Student: The target is a bacterial DUF2958 domain-containing protein.

Target sequence: MTVNDLEVSTFQKRPCYRYIRTADKLPALGSGARVARVKLFDPCSGWTWYLAEYDPETRQAYGVVVGKETEQGYFDMGELVSHRSNGFGLPIERDLHWTPCPLSEIAGAS

Starting minibinder: SLYERIREETEKIYKELKKNGIKASYEEFYRIVVKELSQYPEYMSYEAPQILVEVIREVAEEYGVNQ

Structure prediction before any mutation:
Amino acid sequence: MTVNDLEVSTFQKRPCYRYIRTADKLPALGSGARVARVKLFDPCSGWTWYLAEYDPETRQAYGVVVGKETEQGYFDMGELVSHRSNGFGLPIERDLHWTPCPLSEIAGAS
Amino acid sequence: SLYERIREETEKIYKELKKNGIKASYEEFYRIVVKELSQYPEYMSYEAPQILVEVIREVAEEYGVNQ
């Protein structure tokens, strides 16, 4: 198991899903990967994170971040794991129905 | 119960989207439900986040959202 305890806070009465799983096969940082294998989103805003590379030791990811602007770059999964929305206090969610697609389709669609 | 009310409203939202021919992804459906329910103070209890997470997942799975 290469995922370092990145899991959604247990809002349910049973174990919740993990944000990143070994089966996602996210390549290491710097590998040059260009496929968004994991999609995370804030249900209370328009912010969305698409992950193409991930380092479980540093918890840094690389991909596309959609917010006020759409940017390719690095972001910290530790911050996302702890984030709670205004209002409902909902966590960042993993899109459980996401099918991997090229990052170029996301960055070009903004 | 709060669970039953949130589930009923979530299903109603799905059925309205389907009736109007709106094909929402899981993410879009989730955001719509949260937006609609946040208008009502009774859903702003400390229990609601746990219920919302489960109900939206269950309804999306049951009705095939994002298919």

Tutor: All structures and changes in binding here are predictions, not measurements.

Student: Does binding rise after the binder substitutions Glu27Met/Arg31Tyr?

Tutor: No, it is predicted to fall, and no reliable pose emerges. On the binder's second helix, Glu27 forms a salt bridge with target Lys39, while Arg31 hydrogen-bonds to target Thr48 and the backbone of Asp42, Ser45 and Trp47. The uncharged replacements probably cannot maintain these links. The starting design remains our reference.

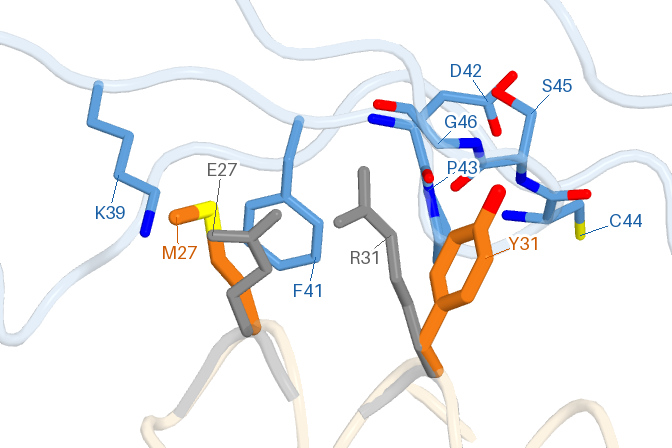
Glu27Met/Arg31Tyr is laid onto the reference pose near target Lys39, Phe41 and Asp42, with old side chains gray, new ones orange and target residues blue. Throughout, dashed lines are the polar contacts of just the one model drawn; the text counts only contacts that most of the models share.

Student: What does Glu27Lys do to the strength of the complex?

Tutor: It weakens it in the prediction, leaving the binder's placement uncertain. Lysine could relieve repulsion from target Asp95, but facing target Lys39 with another positive charge likely costs more.

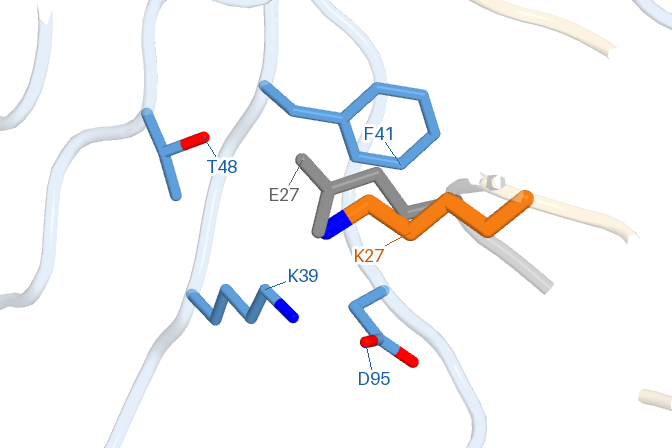
Glu27Lys is shown with target Lys39 and Asp95.

Student: Is binding preserved, improved or reduced following Arg57Tyr/Asn66Tyr?

Tutor: Preserved, as modelled. On the third helix, Tyr57 keeps arginine's contact with target Leu96 and adds Arg14 and Pro15. In the binder's tail, Tyr66 rests against target His97, as asparagine does. The extra aromatic surface brings no clear benefit, so the reference stands.

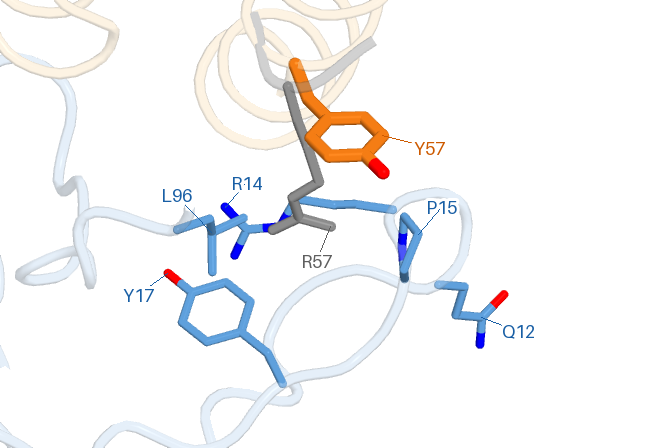
Arg57Tyr is shown with target Arg14, Pro15 and Leu96.

Student: With Arg31Leu/Asn66Tyr, is binding tightened or loosened?

Tutor: Loosened, by the look of the prediction, with no dependable pose. Since the previous candidate tolerates Tyr66, suspicion falls on Leu31, whose side chain cannot donate hydrogen bonds.

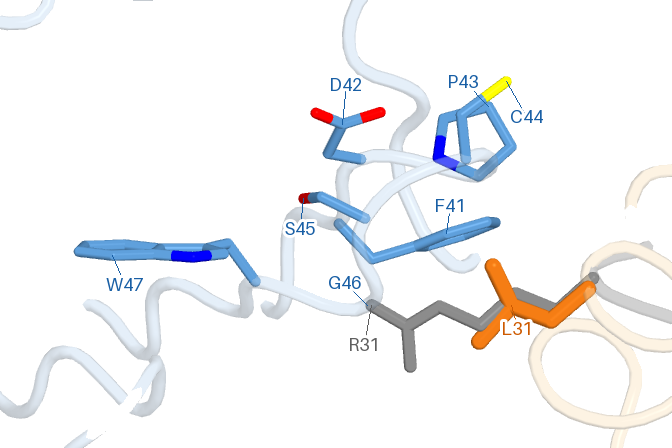
Arg31Leu appears beside target Phe41, Asp42 and Ser45.

Student: Does binding rise after Glu27Leu/Tyr30Glu?

Tutor: No, computed binding falls, and the new contacts are uncertain. Leu27 cannot form the salt bridge to target Lys39. Binder Tyr30 lies against target Phe41 and Pro43 and hydrogen-bonds to Glu93, which a glutamate might repel. Either substitution could be responsible.

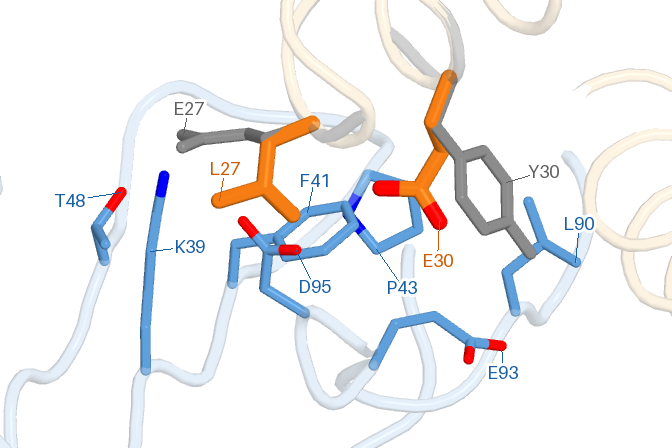
Glu27Leu/Tyr30Glu is overlaid on the reference pose near target Lys39, Phe41 and Glu93.

Student: What does Arg57Tyr alone do to the complex?

Tutor: Nothing notable is predicted. Position 57 trades target Leu96 for Arg14 and Pro15, apparently an even exchange, although binder Val34 and Val53 also gain contacts.

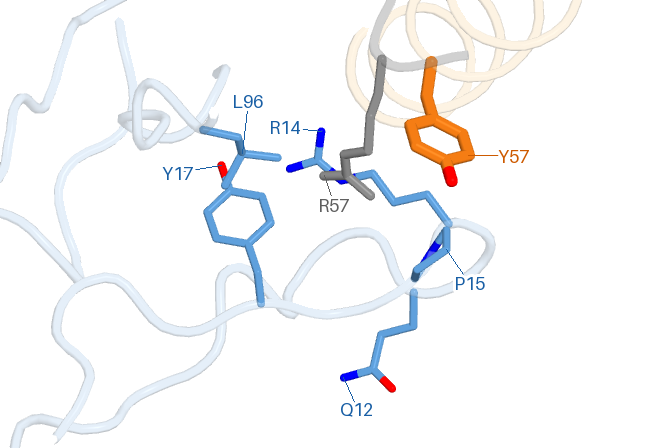
Arg57Tyr appears among target Arg14, Pro15 and Leu96.

Student: Is binding preserved, improved or reduced following Val34Ile?

Tutor: Preserved, according to the prediction. Both side chains reach from the second helix to target Phe88 and Leu90. This hydrophobic patch seems to accept the extra methyl group without rewarding it.

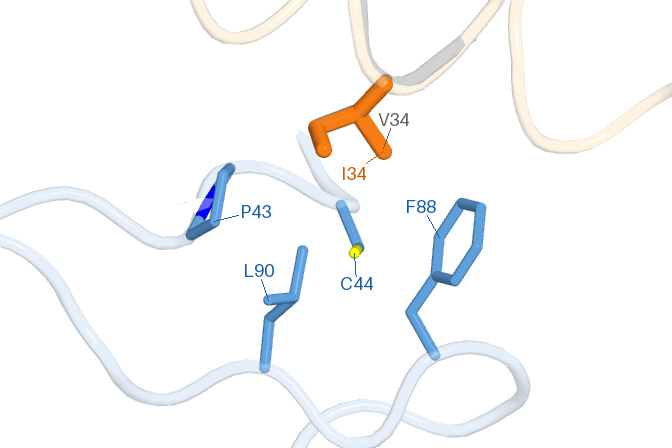
Val34Ile is shown with target Phe88 and Leu90.

Student: Does Val34Arg/Val53Ala tighten or loosen binding?

Tutor: It is expected to loosen it, and the binder cannot be placed reliably. Arg34 would bring charge to that hydrophobic patch, while Ala53 shortens a third-helix side chain that touches target Phe11. Both plausibly hurt.

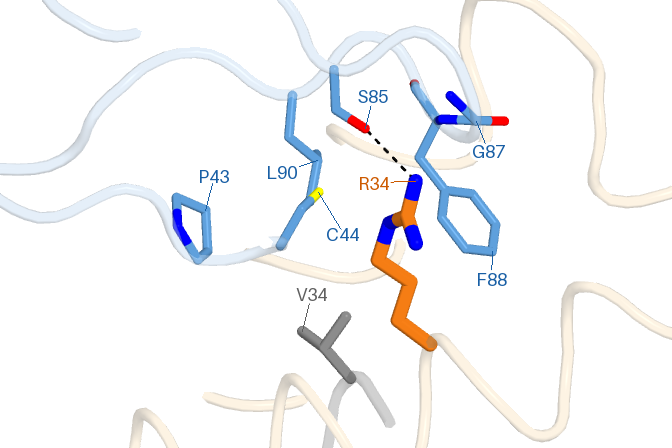
Val34Arg appears near target Pro43, Phe88 and Leu90.

Student: Does binding rise after Glu54Thr/Arg57Asn?

Tutor: No, predicted binding stays flat. Binder Glu54 hydrogen-bonds to target Gln12 and forms a salt bridge with Arg14, whereas threonine only grazes Arg14. Binder Asn57 leaves target Leu96 and just brushes Gln12 and Tyr17. The original contacts seem dispensable here, perhaps because water competes for the polar ones.

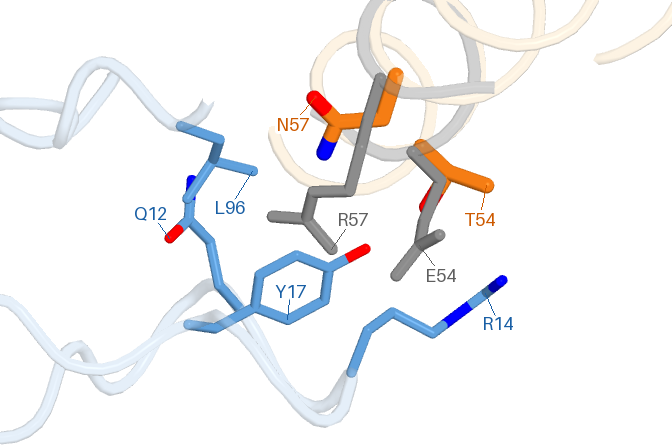
Glu54Thr/Arg57Asn is shown with target Gln12, Arg14, Tyr17 and Leu96.

Student: What does Arg31Leu do by itself?

Tutor: It weakens the modelled complex and leaves no convincing pose. This isolates position 31. Arginine lies along target Phe41, Pro43 and Gly46 while its tip makes a network of hydrogen bonds, and a purely hydrophobic side chain apparently cannot stand in.

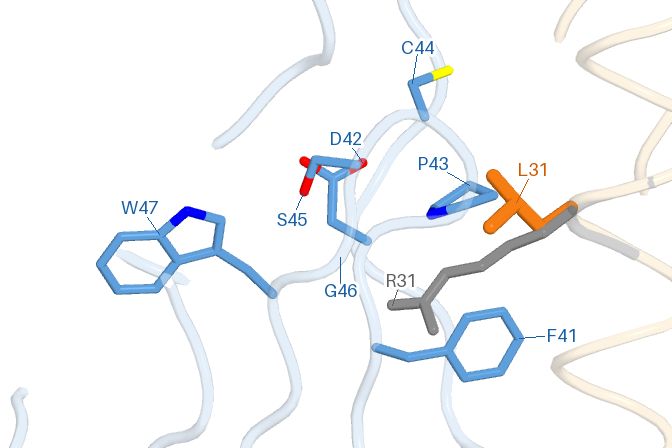
Arg31Leu is laid onto the reference pose beside target Phe41, Pro43 and Gly46.

Student: Is binding preserved, improved or reduced following Glu27Asp?

Tutor: Greatly improved, in the prediction. The shorter acid keeps the salt bridge to target Lys39 and the contact with Phe41, stays near Asp95, and loses the hydrogen bond to Thr48. Elsewhere, binder Gln67 gains contact with target Trp98 and hydrogen bonds to Thr99, while binder Leu52 leaves target Phe88. The binder may settle differently, but the local contacts do not explain so large a gain. This candidate becomes the reference.

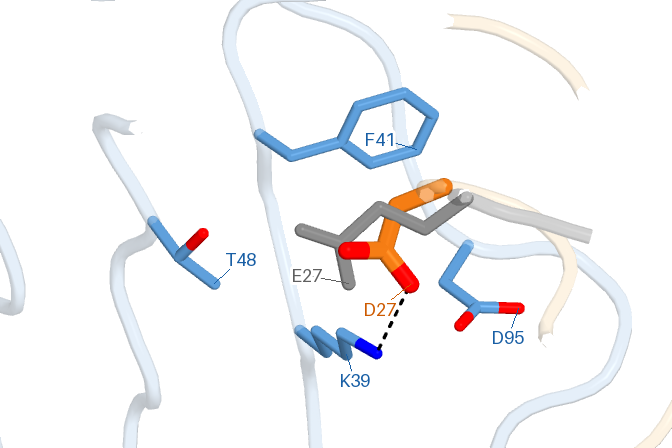
Glu27Asp appears with target Lys39, Phe41, Thr48 and Asp95.

Student: With Val53Thr/Gln67Asn, is binding tightened or loosened?

Tutor: Tightened, going by the prediction. Binder Val53 touches target Glu93 in the reference, and threonine's hydroxyl turns that contact into a hydrogen bond. At the binder's end, Asn67 exchanges target Trp98 and Thr99 for hydrogen bonds to Asp95 and the His97 backbone. Either may help, and both carry forward.

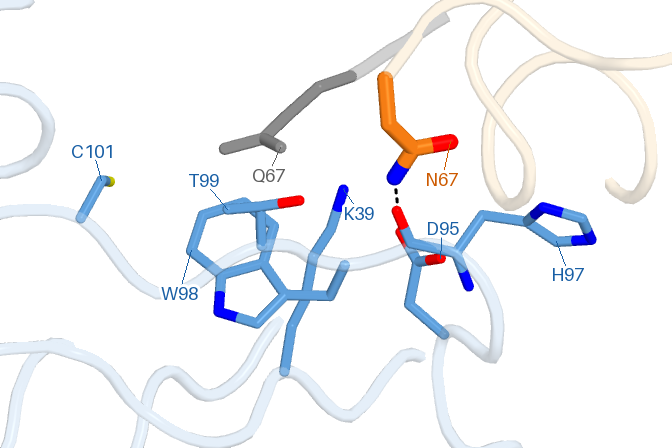
Gln67Asn is shown with target Asp95, His97, Trp98 and Thr99.

Student: Does binding rise after Tyr26Val/Val34Ile?

Tutor: No, it is predicted to fall sharply, with no trustworthy pose. From the second helix, Tyr26 spans target Phe41, Asp95, Leu96 and His97, probably too much surface for valine. That is the likelier cause, since Val34Ile alone is neutral in the starting design.

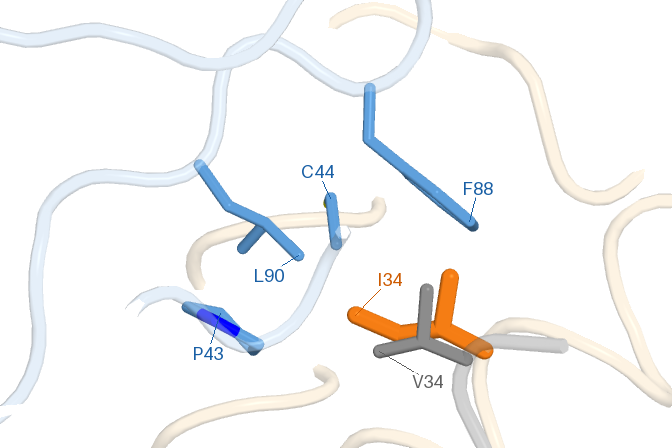
Val34Ile is overlaid on the reference pose near target Phe88 and Leu90.

Student: What does Asp27Glu/Val34Phe do to the strength of the complex?

Tutor: It greatly weakens the computed complex, whose arrangement becomes uncertain. Glu27 undoes the favorable shortening beside target Lys39, and Phe34 may crowd target Phe88 and Leu90, though its own effect is unknown.

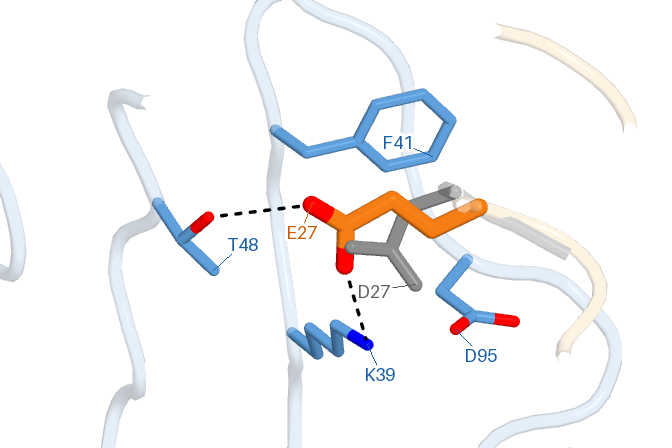
Asp27Glu appears beside target Lys39 and Phe41.

Student: Is binding preserved, improved or reduced following Gln50Glu/Thr53Ile?

Tutor: Reduced, as modelled. On the third helix, Glu50 keeps target Phe11 but loses Lys13. Binder Ile53 touches target Phe11, Leu90 and Pro91 but gives up the hydrogen bond to Glu93. The added packing may not repay those losses.

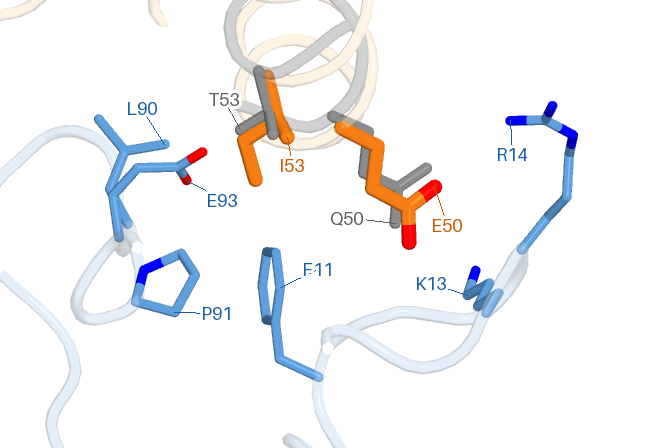
Gln50Glu/Thr53Ile is shown with target Phe11, Lys13, Leu90 and Glu93.

Student: Does Tyr30Trp/Pro49Ala tighten or loosen binding?

Tutor: It is predicted to tighten it. Binder Trp30 loses tyrosine's hydrogen bond to target Glu93 but still lies against Phe41, Pro43 and Glu93, which its larger ring may cover better. Binder Ala49 has only slight contact with target Phe88 and Leu90, where proline packs, yet may let the third helix adjust. Binder Tyr46, Thr53 and Arg57 gain contacts with target Phe11, Gln12 and Tyr17, respectively. Neither substitution can take sole credit, and both enter the reference.

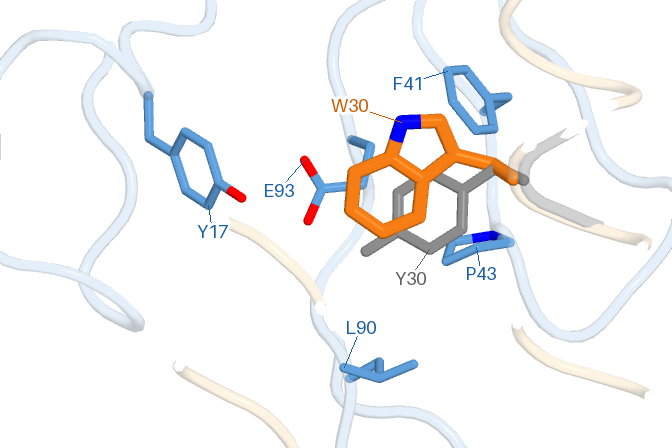
Tyr30Trp appears among target Phe41, Pro43 and Glu93.

Student: Does binding rise after Asp27Ser/Arg31Lys?

Tutor: No, predicted binding drops steeply. Ser27 replaces the salt bridge to target Lys39 with a hydrogen bond. Lys31 keeps the positive charge but touches only target Pro43, losing arginine's hydrogen bonds. Binder Asn67 also loses its bond to target Asp95. Charge alone seems insufficient at position 31, though both substitutions may contribute.

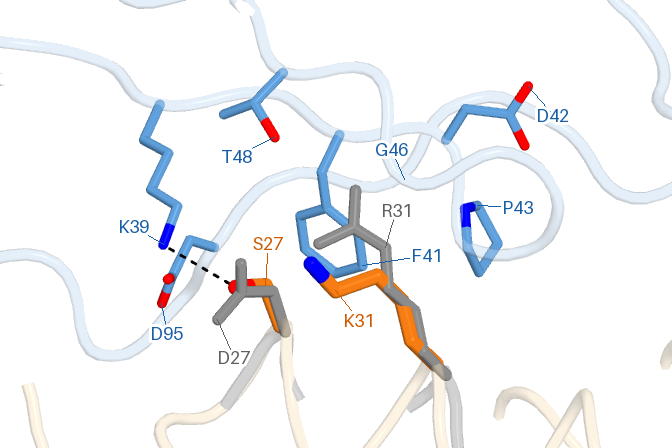
Asp27Ser/Arg31Lys is shown with target Lys39, Asp42, Pro43 and Thr48.

Student: Which design comes out best overall?

Tutor: The one carrying Glu27Asp/Tyr30Trp/Pro49Ala/Val53Thr/Gln67Asn, which is predicted to bind far better than the start.

Its sequence: SLYERIREETEKIYKELKKNGIKASYDEFWRIVVKELSQYPEYMSYEAAQILTEVIREVAEEYGVNN

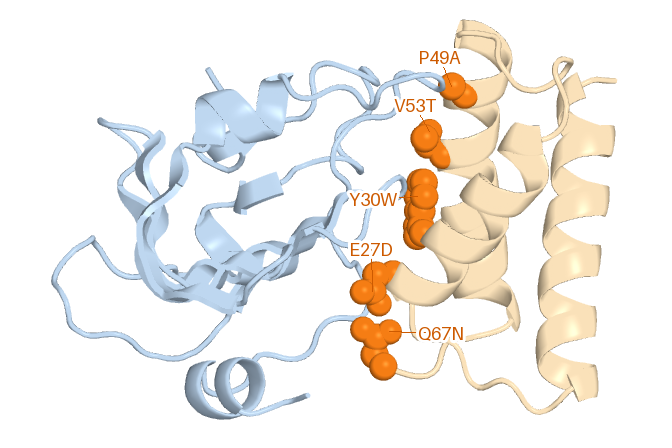
The final complex shows the target in pale blue and the binder in pale orange, with side chains that differ from the start as orange spheres.

Student: What does this target want from a binder?

Tutor: The predictions favor a second helix gathered around target Phe41. That means aromatic rings at binder positions 26 and 30, a short acid at 27 facing target Lys39, and arginine at 31 to bond with the target backbone. At binder position 34, valine or isoleucine suits target Phe88 and Leu90.

Around that core, they favor the small polar Thr53 together with Asn67, and Ala49 together with Trp30, with support only for each pair. Binder positions 54 and 57 appear more forgiving. The predictions argue against removing or reversing the charge at 27 and against replacing Arg31. Less certainly, because those substitutions come paired with others, they also argue against shrinking Tyr26, putting an acid at 30, or adding charge or much bulk at 34.